# Designing a minibinder against a DUF982 protein

The target is a DUF982 domain-containing protein from Pseudaminobacter manganicus, possibly a single domain of it. The binding site is mostly helical, with a short stretch of loop, and faces helices 1 and 3 of an 82-residue minibinder.

Target sequence: MNRLQFFSSVRVSRGSGHPVEDIENVAEALAFLREWPVGRRGPVYRCAFNCCSAAMAMQMTAEEARKSFTGFARITGLLVDSGTPPLPVGREAKPGTLAH

Starting binder: MSEEEREERMLRLLLNRLALRLFDAYDKGRSFAEVRREAERVLRRISRRDGGRYDPQIREFEEFMDAIEEKAEEEEERERER

Predicted starting complex, target first:
Amino acid sequence: MNRLQFFSSVRVSRGSGHPVEDIENVAEALAFLREWPVGRRGPVYRCAFNCCSAAMAMQMTAEEARKSFTGFARITGLLVDSGTPPLPVGREAKPGTLAH
Amino acid sequence: MSEEEREERMLRLLLNRLALRLFDAYDKGRSFAEVRREAERVLRRISRRDGGRYDPQIREFEEFMDAIEEKAEEEEERERER
Repeated sequence: MNRLQFFSSVRVSRGSGHPVEDIENVAEALAFLREWPVGRRGPVYRCAFNCCSAAMAMQMTAEEARKSFTGFARITGLLVDSGTPPLPVGREAKPGTLAH
Repeated sequence: MSEEEREERMLRLLLNRLALRLFDAYDKGRSFAEVRREAERVLRRISRRDGGRYDPQIREFEEFMDAIEEKAEEEEERERER
């Protein structure tokens, strides 16, 4: 299976109480989209799915698919901003945060 | 592959490329309306060239452009209310 790697992951969460998911390649983006509720598959979903599918068919690049998936995630409200993550949850540590 | 199948595949690739430009304009805060106007000019040319054969696919893409534009307007309204 051809997995098209992203230069950087797209971090998403389905909402409060759901884990943060790191989407690192086109295959993972498609898997996320295939699990998306059927009743919420509007025109933005369809365009992102089409772009990711085109990348799997080598008609678009992995970074182009990443851009489309990020757009879908931003518009749908799924993106997790990792610039200033809450420290108490311990889900991710960055340089400059108190890790220990 | 028939000529019609080839034409439909090429249209899908064009629509995917236009979608990326619109996603990028939205993400970067550029004038979405400018990019949308360019896309509409391209789509009108295709509709005239093909006698409206692919207007259902174009109409579906216009729904996509409407959806992004609506979200962009909602975000601008929230920014003014801060």

All structures and binding effects here are computed, and only experiments could confirm them. Each round edits the binder's working design, the best so far, and is compared with it.

## Round 1

Met1 to Pro changes a residue without steady contacts, Glu60 to Asp shortens a salt-bridge partner of target Arg46, and Ala67 to Ile enlarges a residue grazing target Pro43 and Val44. Do these edits sacrifice predicted binding strength?

Prediction: No, strength improves, and this becomes the working design. Pro1 makes no steady contact, Asp60 keeps the bridge, and Ile67 settles against target Pro43 and Val44. Fuller hydrophobic packing plausibly helps, though no edit is tested alone.

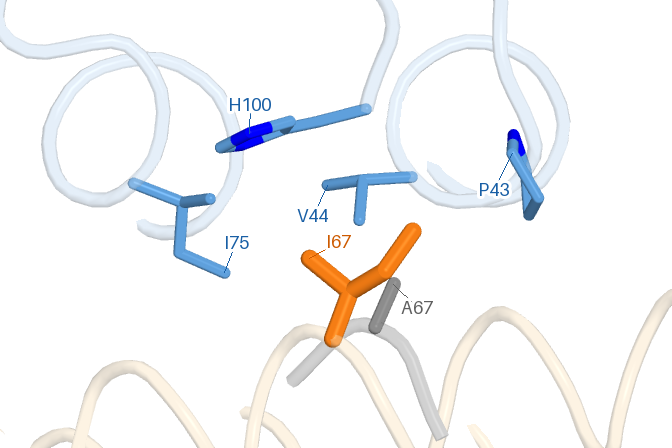
Ala67 to Ile near target Pro43, Val44 and Ile75, with the old side chain gray, the new one orange and target residues blue. Dashes in these pictures mark polar contacts in a single prediction; the text counts only contacts that most of the models share.

## Round 2

Asp27 to Leu removes a salt bridge to target Arg74, while Glu79 to Ala lies outside the interface. Do they raise, lower or preserve predicted binding?

Prediction: They raise it, and both are carried forward. Leu27 lies against target Lys67, Thr70 and Gly71, while Ala79 stays clear. Covering this patch seems worth more than the exposed charge pair.

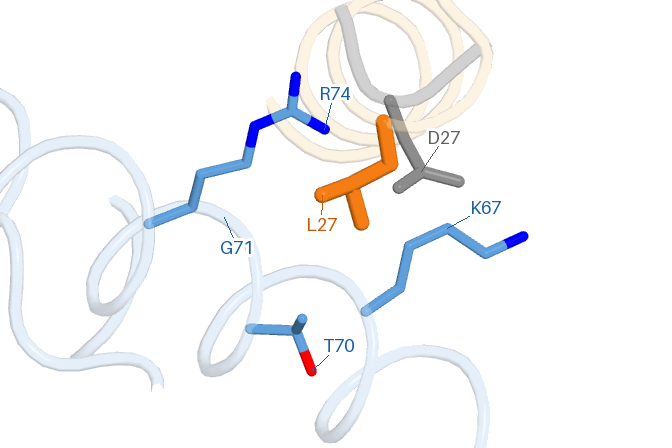
Asp27 to Leu beside target Lys67, Thr70, Gly71 and Arg74.

## Round 3

Leu27 to Glu puts charge on that patch, and Phe64 to Thr removes a ring contacting target Pro43, Val44 and Cys47. How does predicted affinity change?

Prediction: It falls, so neither is kept. Glu27 trades its packing for a salt bridge to target Arg66. Thr64 keeps its neighbours and hydrogen-bonds to target Pro43's backbone. These polar gains probably cannot repay the lost hydrophobic bulk.

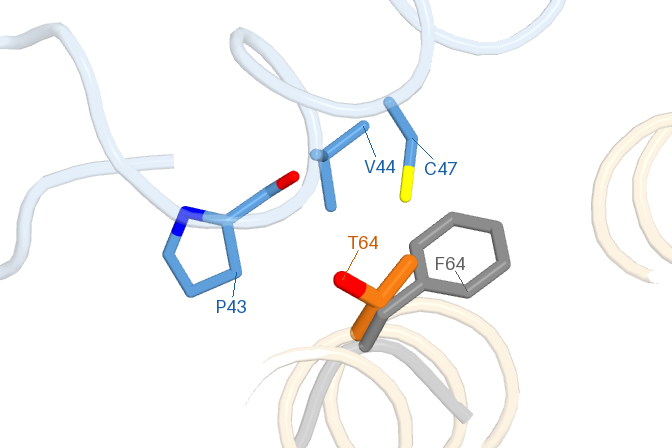
Phe64 to Thr near target Pro43, Val44 and Cys47, with the old binder overlaid on the new pose.

## Round 4

Ile68 to Gln and Lys71 to Met replace residues resting on target Ile75, and Glu75 to Lys reverses a charge paired with target Arg74. True or false: predicted affinity goes up.

Prediction: False; it drops sharply, and the edits are discarded. The binder docks differently, with Gln68 grazing target Cys47 and Cys51, Met71 against target Glu64 and Lys67, and Lys75 brushing target Glu64. Lost packing and charge repulsion may both dislodge helix 3.

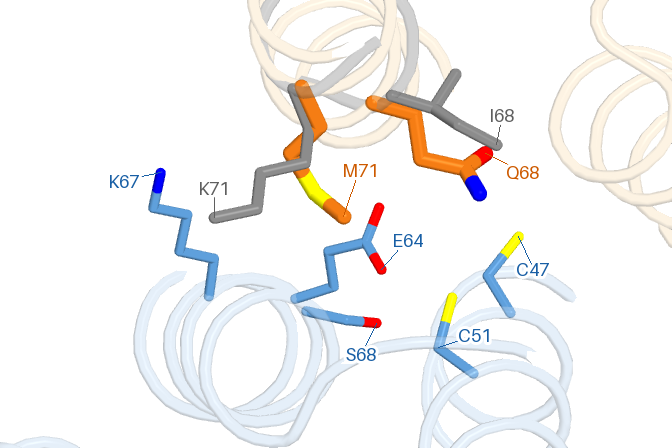
Lys71 to Met and Ile68 to Gln near target Cys47, Cys51, Glu64 and Lys67, with the old binder overlaid on the new pose.

## Round 5

Arg17 to Phe replaces a residue that hydrogen-bonds to target Gln59's backbone, touches target Met60 and pairs with target Glu64. Phe61 to Ala removes a ring from target Cys47. Is the binder expected to bind better or worse?

Prediction: Much worse, so both are dropped. No reliable binding arrangement emerges, leaving the cause unclear, though losing Phe61 might also loosen the binder's core.

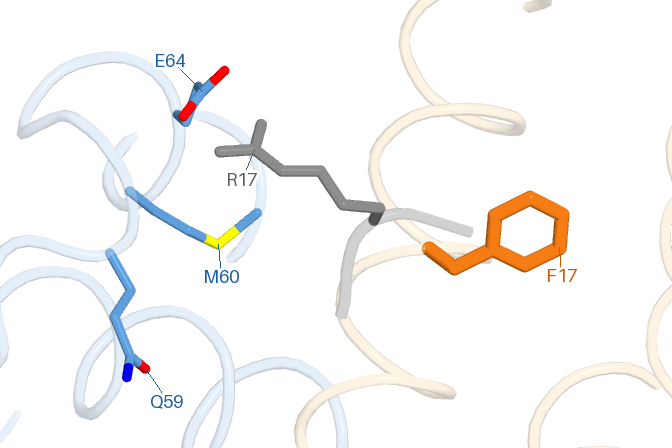
Arg17 to Phe near target Gln59, Met60 and Glu64, with the variant overlaid on the earlier pose.

## Round 6

Leu13 to Met alters a contact with target Gln59, and Asp24 to Ser removes a salt bridge to target Lys67. Is this variant predicted to be stronger or weaker?

Prediction: Neither; it is about on par, and the working design stays. Met13 still meets target Gln59, while Ser24 only brushes target Lys67. That bridge appears dispensable.

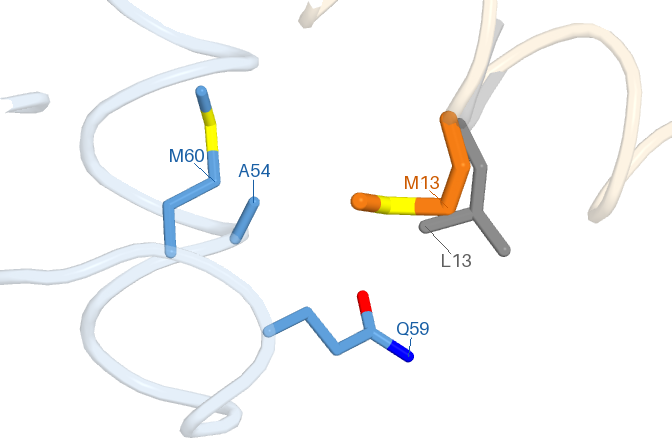
Leu13 to Met beside target Ala54, Gln59 and Met60.

## Round 7

Arg12 to Gln shortens a residue lying on target Asn50, and Leu20 to Val trims one touching target Met60, Glu64 and Lys67. Do they sacrifice predicted strength?

Prediction: No, strength is roughly preserved, but neither is adopted. Gln12 grazes target Asn50, and Val20 meets target Cys51, Met60 and Glu64, so a smaller hydrophobe seems adequate. The binder's Arg17 loses its contacts without evident net cost.

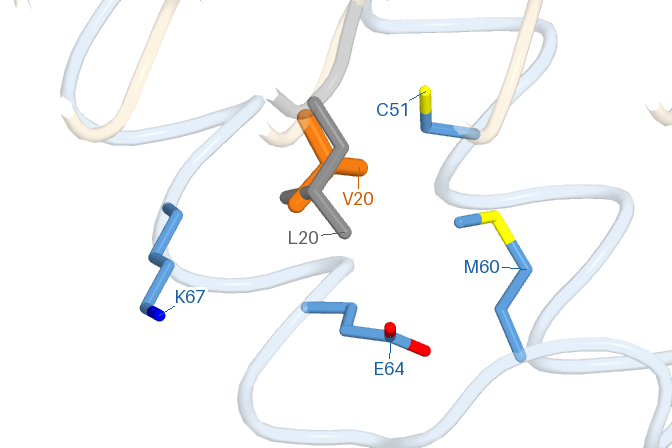
Leu20 to Val beside target Cys51, Met60, Glu64 and Lys67.

## Round 8

Leu13 to Ile, Phe64 to Leu and Lys71 to Val change residues touching, respectively, target Gln59, the target's Pro43–Val44–Cys47 patch and target Ile75. Do they raise, lower or preserve predicted binding?

Prediction: They lower it and are set aside. Ile13 loses contact, while Leu64 and Val71 keep their partners. The binder's Ala19 leaves target Cys47, suggesting a looser fit with smaller side chains.

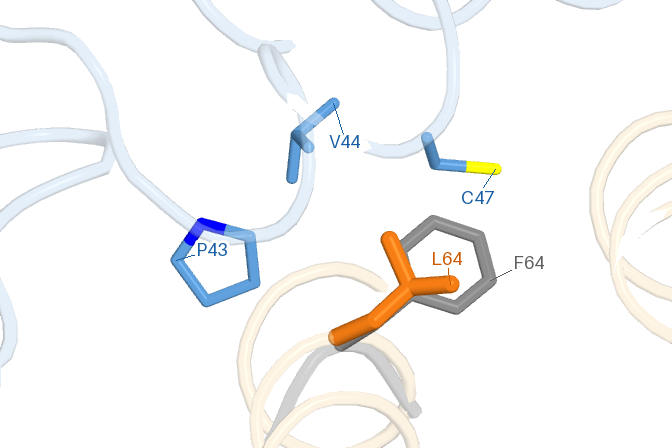
Phe64 to Leu near target Pro43, Val44 and Cys47, with the old binder overlaid on the new pose.

## Round 9

Arg12 to Asn changes the contact with target Asn50. Phe23 to Ala removes a ring nestled among target Val44, Cys47, Ala48, Ser68 and Gly71. Tyr26 to Trp enlarges one against target Arg74 and Ile75. What happens to predicted affinity?

Prediction: It falls steeply, and nothing is kept. Asn12 and Ala23 make no steady contact, while Trp26 keeps its partners and adds a backbone hydrogen bond to target Arg74. The emptied hollow around Phe23 is the likeliest cause.

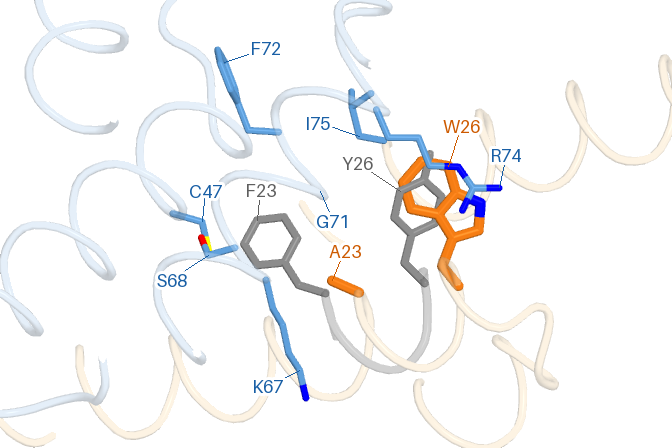
Phe23 to Ala and Tyr26 to Trp near target Cys47, Ser68, Gly71, Arg74 and Ile75.

## Round 10

Arg12 to Gln, at target Asn50, returns alongside Glu77 to Ala, which has no steady contact. True or false: they boost predicted affinity.

Prediction: False; it stays about level, and the working design is unchanged. Gln12 again skims target Asn50, and Ala77 stays clear. Arg12's contact probably contributes little.

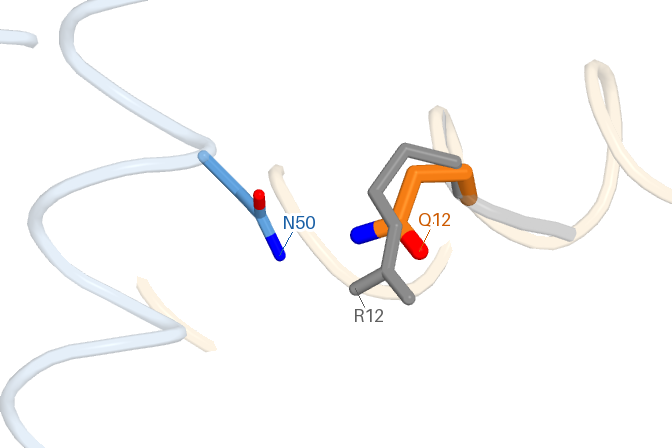
Arg12 to Gln beside target Asn50.

## Round 11

Tyr26 to Phe removes a hydroxyl near target Arg74 and Ile75, Leu27 to Phe adds bulk at target Lys67, Thr70 and Gly71, and Glu75 to Gln neutralizes target Arg74's partner. Is modelled binding better or worse?

Prediction: Worse, so the edits are dropped. Phe26 keeps its contacts, Phe27 loses target Lys67, and Gln75 hydrogen-bonds to target Arg74. The binder's Phe23 leaves target Val44 and Cys47, perhaps because the added ring props helix 1 away.

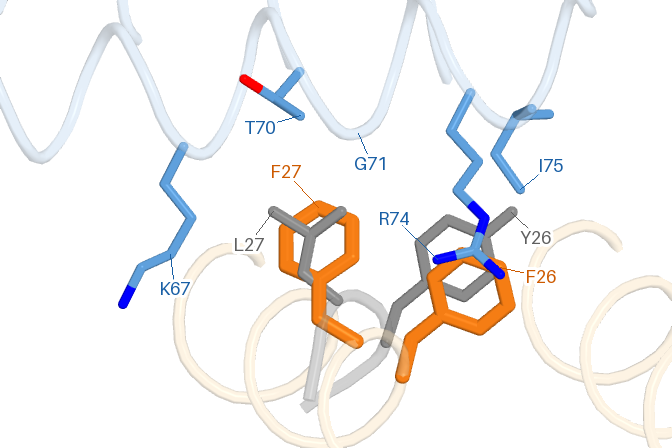
Leu27 to Phe and Tyr26 to Phe near target Lys67, Thr70, Gly71, Arg74 and Ile75.

## Round 12

Asp60 to His replaces target Arg46's salt-bridge partner, while Phe64 to Tyr and Ile67 to Trp enlarge residues on target Pro43 and Val44. Is this a stronger or weaker predicted binder?

Prediction: Far weaker, and it is discarded. With no dependable model of the complex, crowding and the lost charge are only possible explanations.

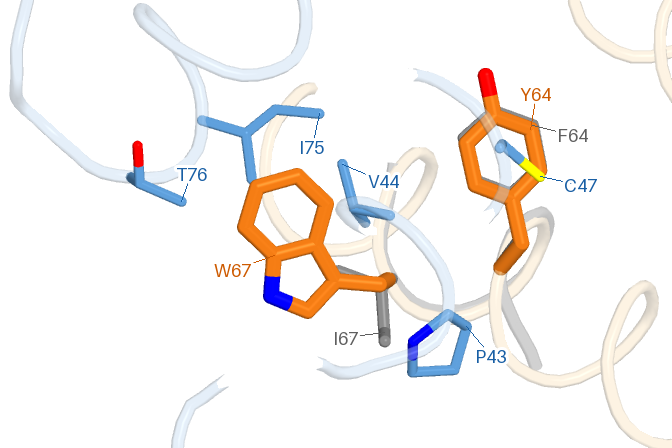
Phe64 to Tyr and Ile67 to Trp near target Pro43, Val44 and Cys47, with the variant overlaid on the earlier pose.

## Round 13

Arg17 to Glu reverses the charge facing target Glu64, and Leu20 to Tyr enlarges a residue against target Met60, Glu64 and Lys67. Is predicted strength sacrificed?

Prediction: Yes, heavily, so neither is kept. Both new residues lack steady contacts. Repulsion from target Glu64 and an oversized ring could each push this part of helix 1 away.

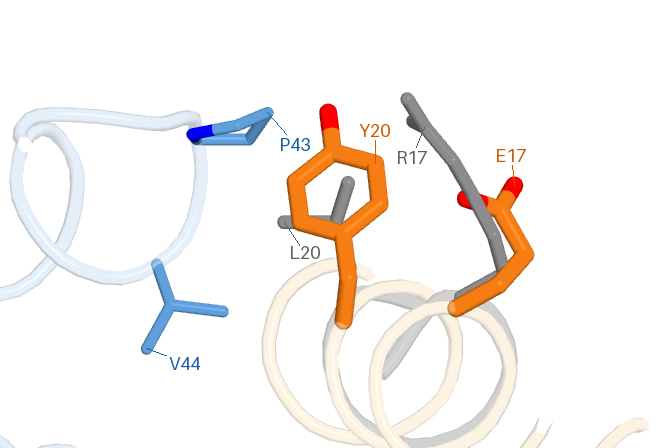
Leu20 to Tyr and Arg17 to Glu with target Pro43 and Val44, the old binder overlaid on the new pose.

## Round 14

Phe64 to Trp and Ile67 to Trp enlarge both residues covering target Pro43 and Val44. Do they raise, lower or preserve predicted binding?

Prediction: They lower it greatly and are dropped. Trp64 holds only target Pro43, giving up Val44 and Cys47, while Trp67 meets target Val44 and Ile75. The patch seems too tight for both tryptophans.

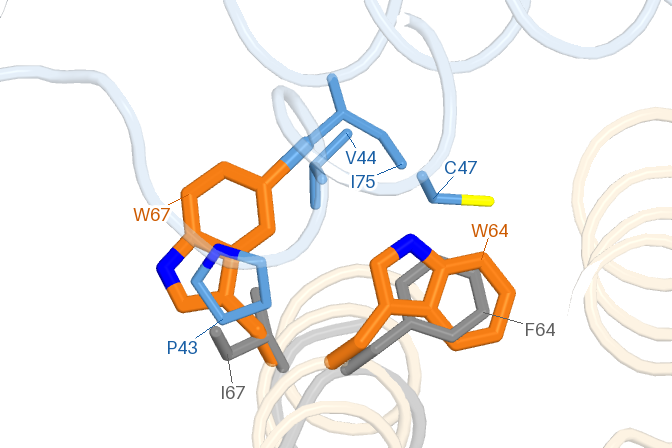
Ile67 to Trp and Phe64 to Trp near target Pro43, Val44, Cys47 and Ile75, with the old binder overlaid on the new pose.

## Round 15

Asn16 to Trp enlarges a residue against target Asn50, Cys51 and Met60. Leu20 to Asn makes another contact with target Met60 polar, and Phe64 to Tyr adds a hydroxyl near target Cys47. How does predicted affinity respond?

Prediction: It falls sharply, and the working design stands. Trp16 swaps target Met60 for Cys47, Asn20 hydrogen-bonds to the backbone of target Glu64 and Ser68, and Tyr64 keeps its partners. The binder's Phe23 loses target Val44 and Cys47, suggesting disrupted central packing.

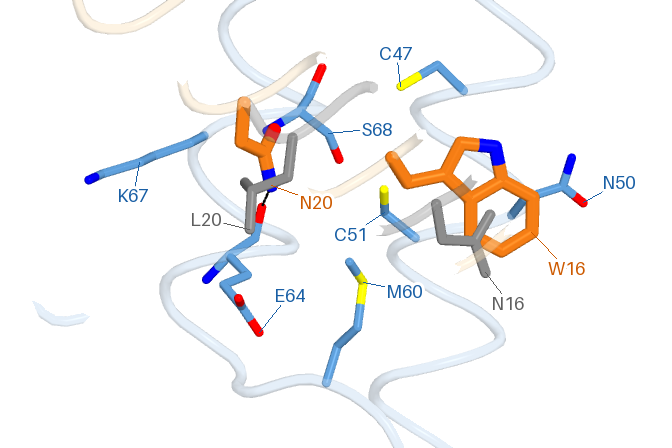
Asn16 to Trp and Leu20 to Asn near target Cys47, Asn50, Cys51, Met60, Glu64 and Ser68.

## Round 16

Leu20 to Asn, at target Met60, and Phe64 to Leu, at target Pro43, Val44 and Cys47, join Asp60 to Gln, which neutralizes target Arg46's partner. True or false: predicted affinity rises.

Prediction: False; it goes down, and none is kept. Asn20 retains only target Glu64, hydrogen-bonding to its backbone, Gln60 loses contact, and Leu64 keeps its neighbours. Thinner packing and the missing bridge may both matter.

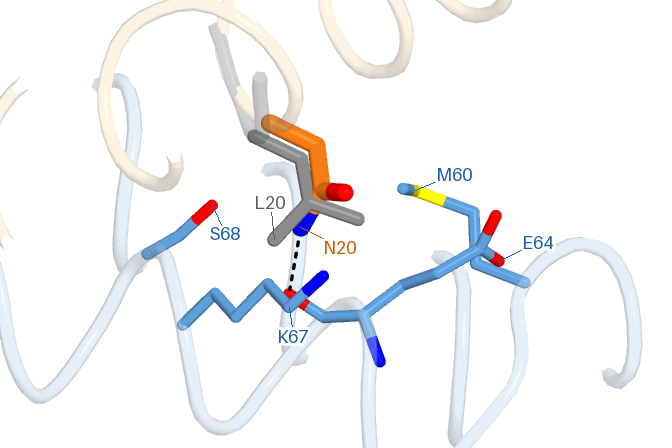
Leu20 to Asn near target Met60, Glu64, Lys67 and Ser68, with the old binder overlaid on the new pose.

## Round 17

Arg12 to Thr shortens the contact with target Asn50, and Ile68 to Phe enlarges one with target Ile75. Is binding expected to be better or worse?

Prediction: Much worse, so both are dropped. Thr12 loses contact, and Phe68 still meets target Ile75. These contacts hardly explain so large a loss. Since position 12 tolerates Gln, a poorly fitting Phe68 is a tentative suspect.

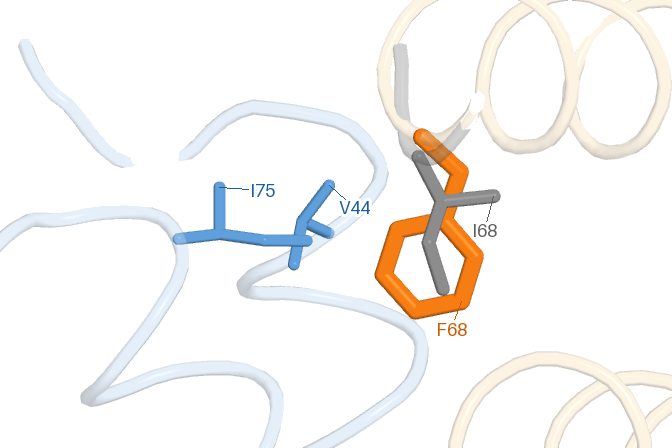
Ile68 to Phe beside target Val44 and Ile75.

## Round 18

Asn16 to Gln lengthens a residue on target Asn50, Cys51 and Met60, Glu63 to Asp shortens one on target Pro43, and Glu75 to Phe removes a salt bridge to target Arg74. Is this variant predicted to be stronger or weaker?

Prediction: Weaker, and it is not adopted. Gln16 adds a hydrogen bond to target Asn50's backbone, Asp63 keeps its contact, and Phe75 makes none. The lost bridge is a plausible cause.

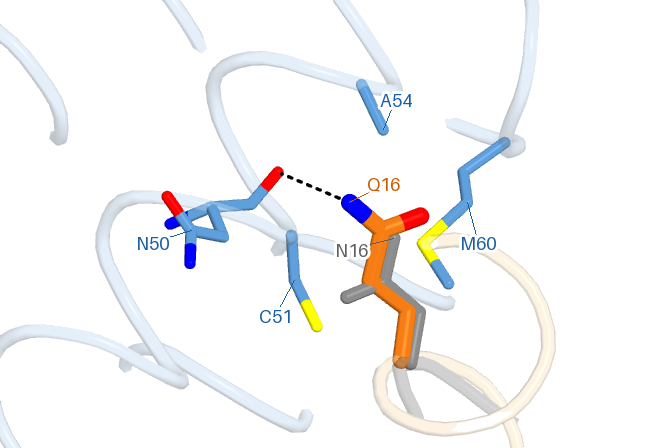
Asn16 to Gln near target Asn50, Cys51, Ala54 and Met60, with the old binder overlaid on the new pose.

## The best design

The working design from round 2 is best overall, carrying Met1 to Pro, Asp27 to Leu, Glu60 to Asp, Ala67 to Ile and Glu79 to Ala. It is predicted to bind far better than the start, with a confidently modelled interface.

Final binder: PSEEEREERMLRLLLNRLALRLFDAYLKGRSFAEVRREAERVLRRISRRDGGRYDPQIRDFEEFMDIIEEKAEEEEERARER

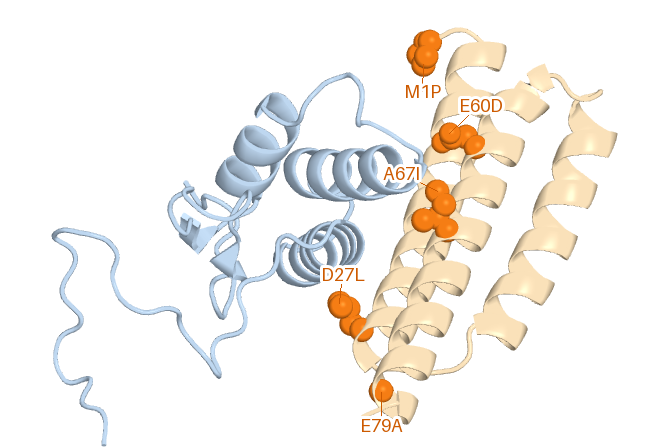
The whole final complex, with the target pale blue, the binder pale orange and changed side chains as orange spheres.

## What this target wants

Because edits come in groups, individual preferences are inferences. The predictions favor well-fitted hydrophobic side chains. On binder helix 1, that means Phe23 in the hollow between target Cys47 and Gly71, Leu27 over target Thr70 and Gly71, and Leu or Val at position 20 against target Met60. On helix 3, they favor Phe64 and Ile67 over target Pro43 and Val44, Phe61 at target Cys47, and Ile68 against target Ile75.

Around this core, they favor acids at binder positions 60 and 75, facing target Arg46 and Arg74. Binder positions 12, 13 and 24 tolerate some change. The predictions argue against an acid facing target Glu64, larger rings at binder positions 16, 20, 27, 64, 67 and 68, and trading central packing for new hydrogen bonds.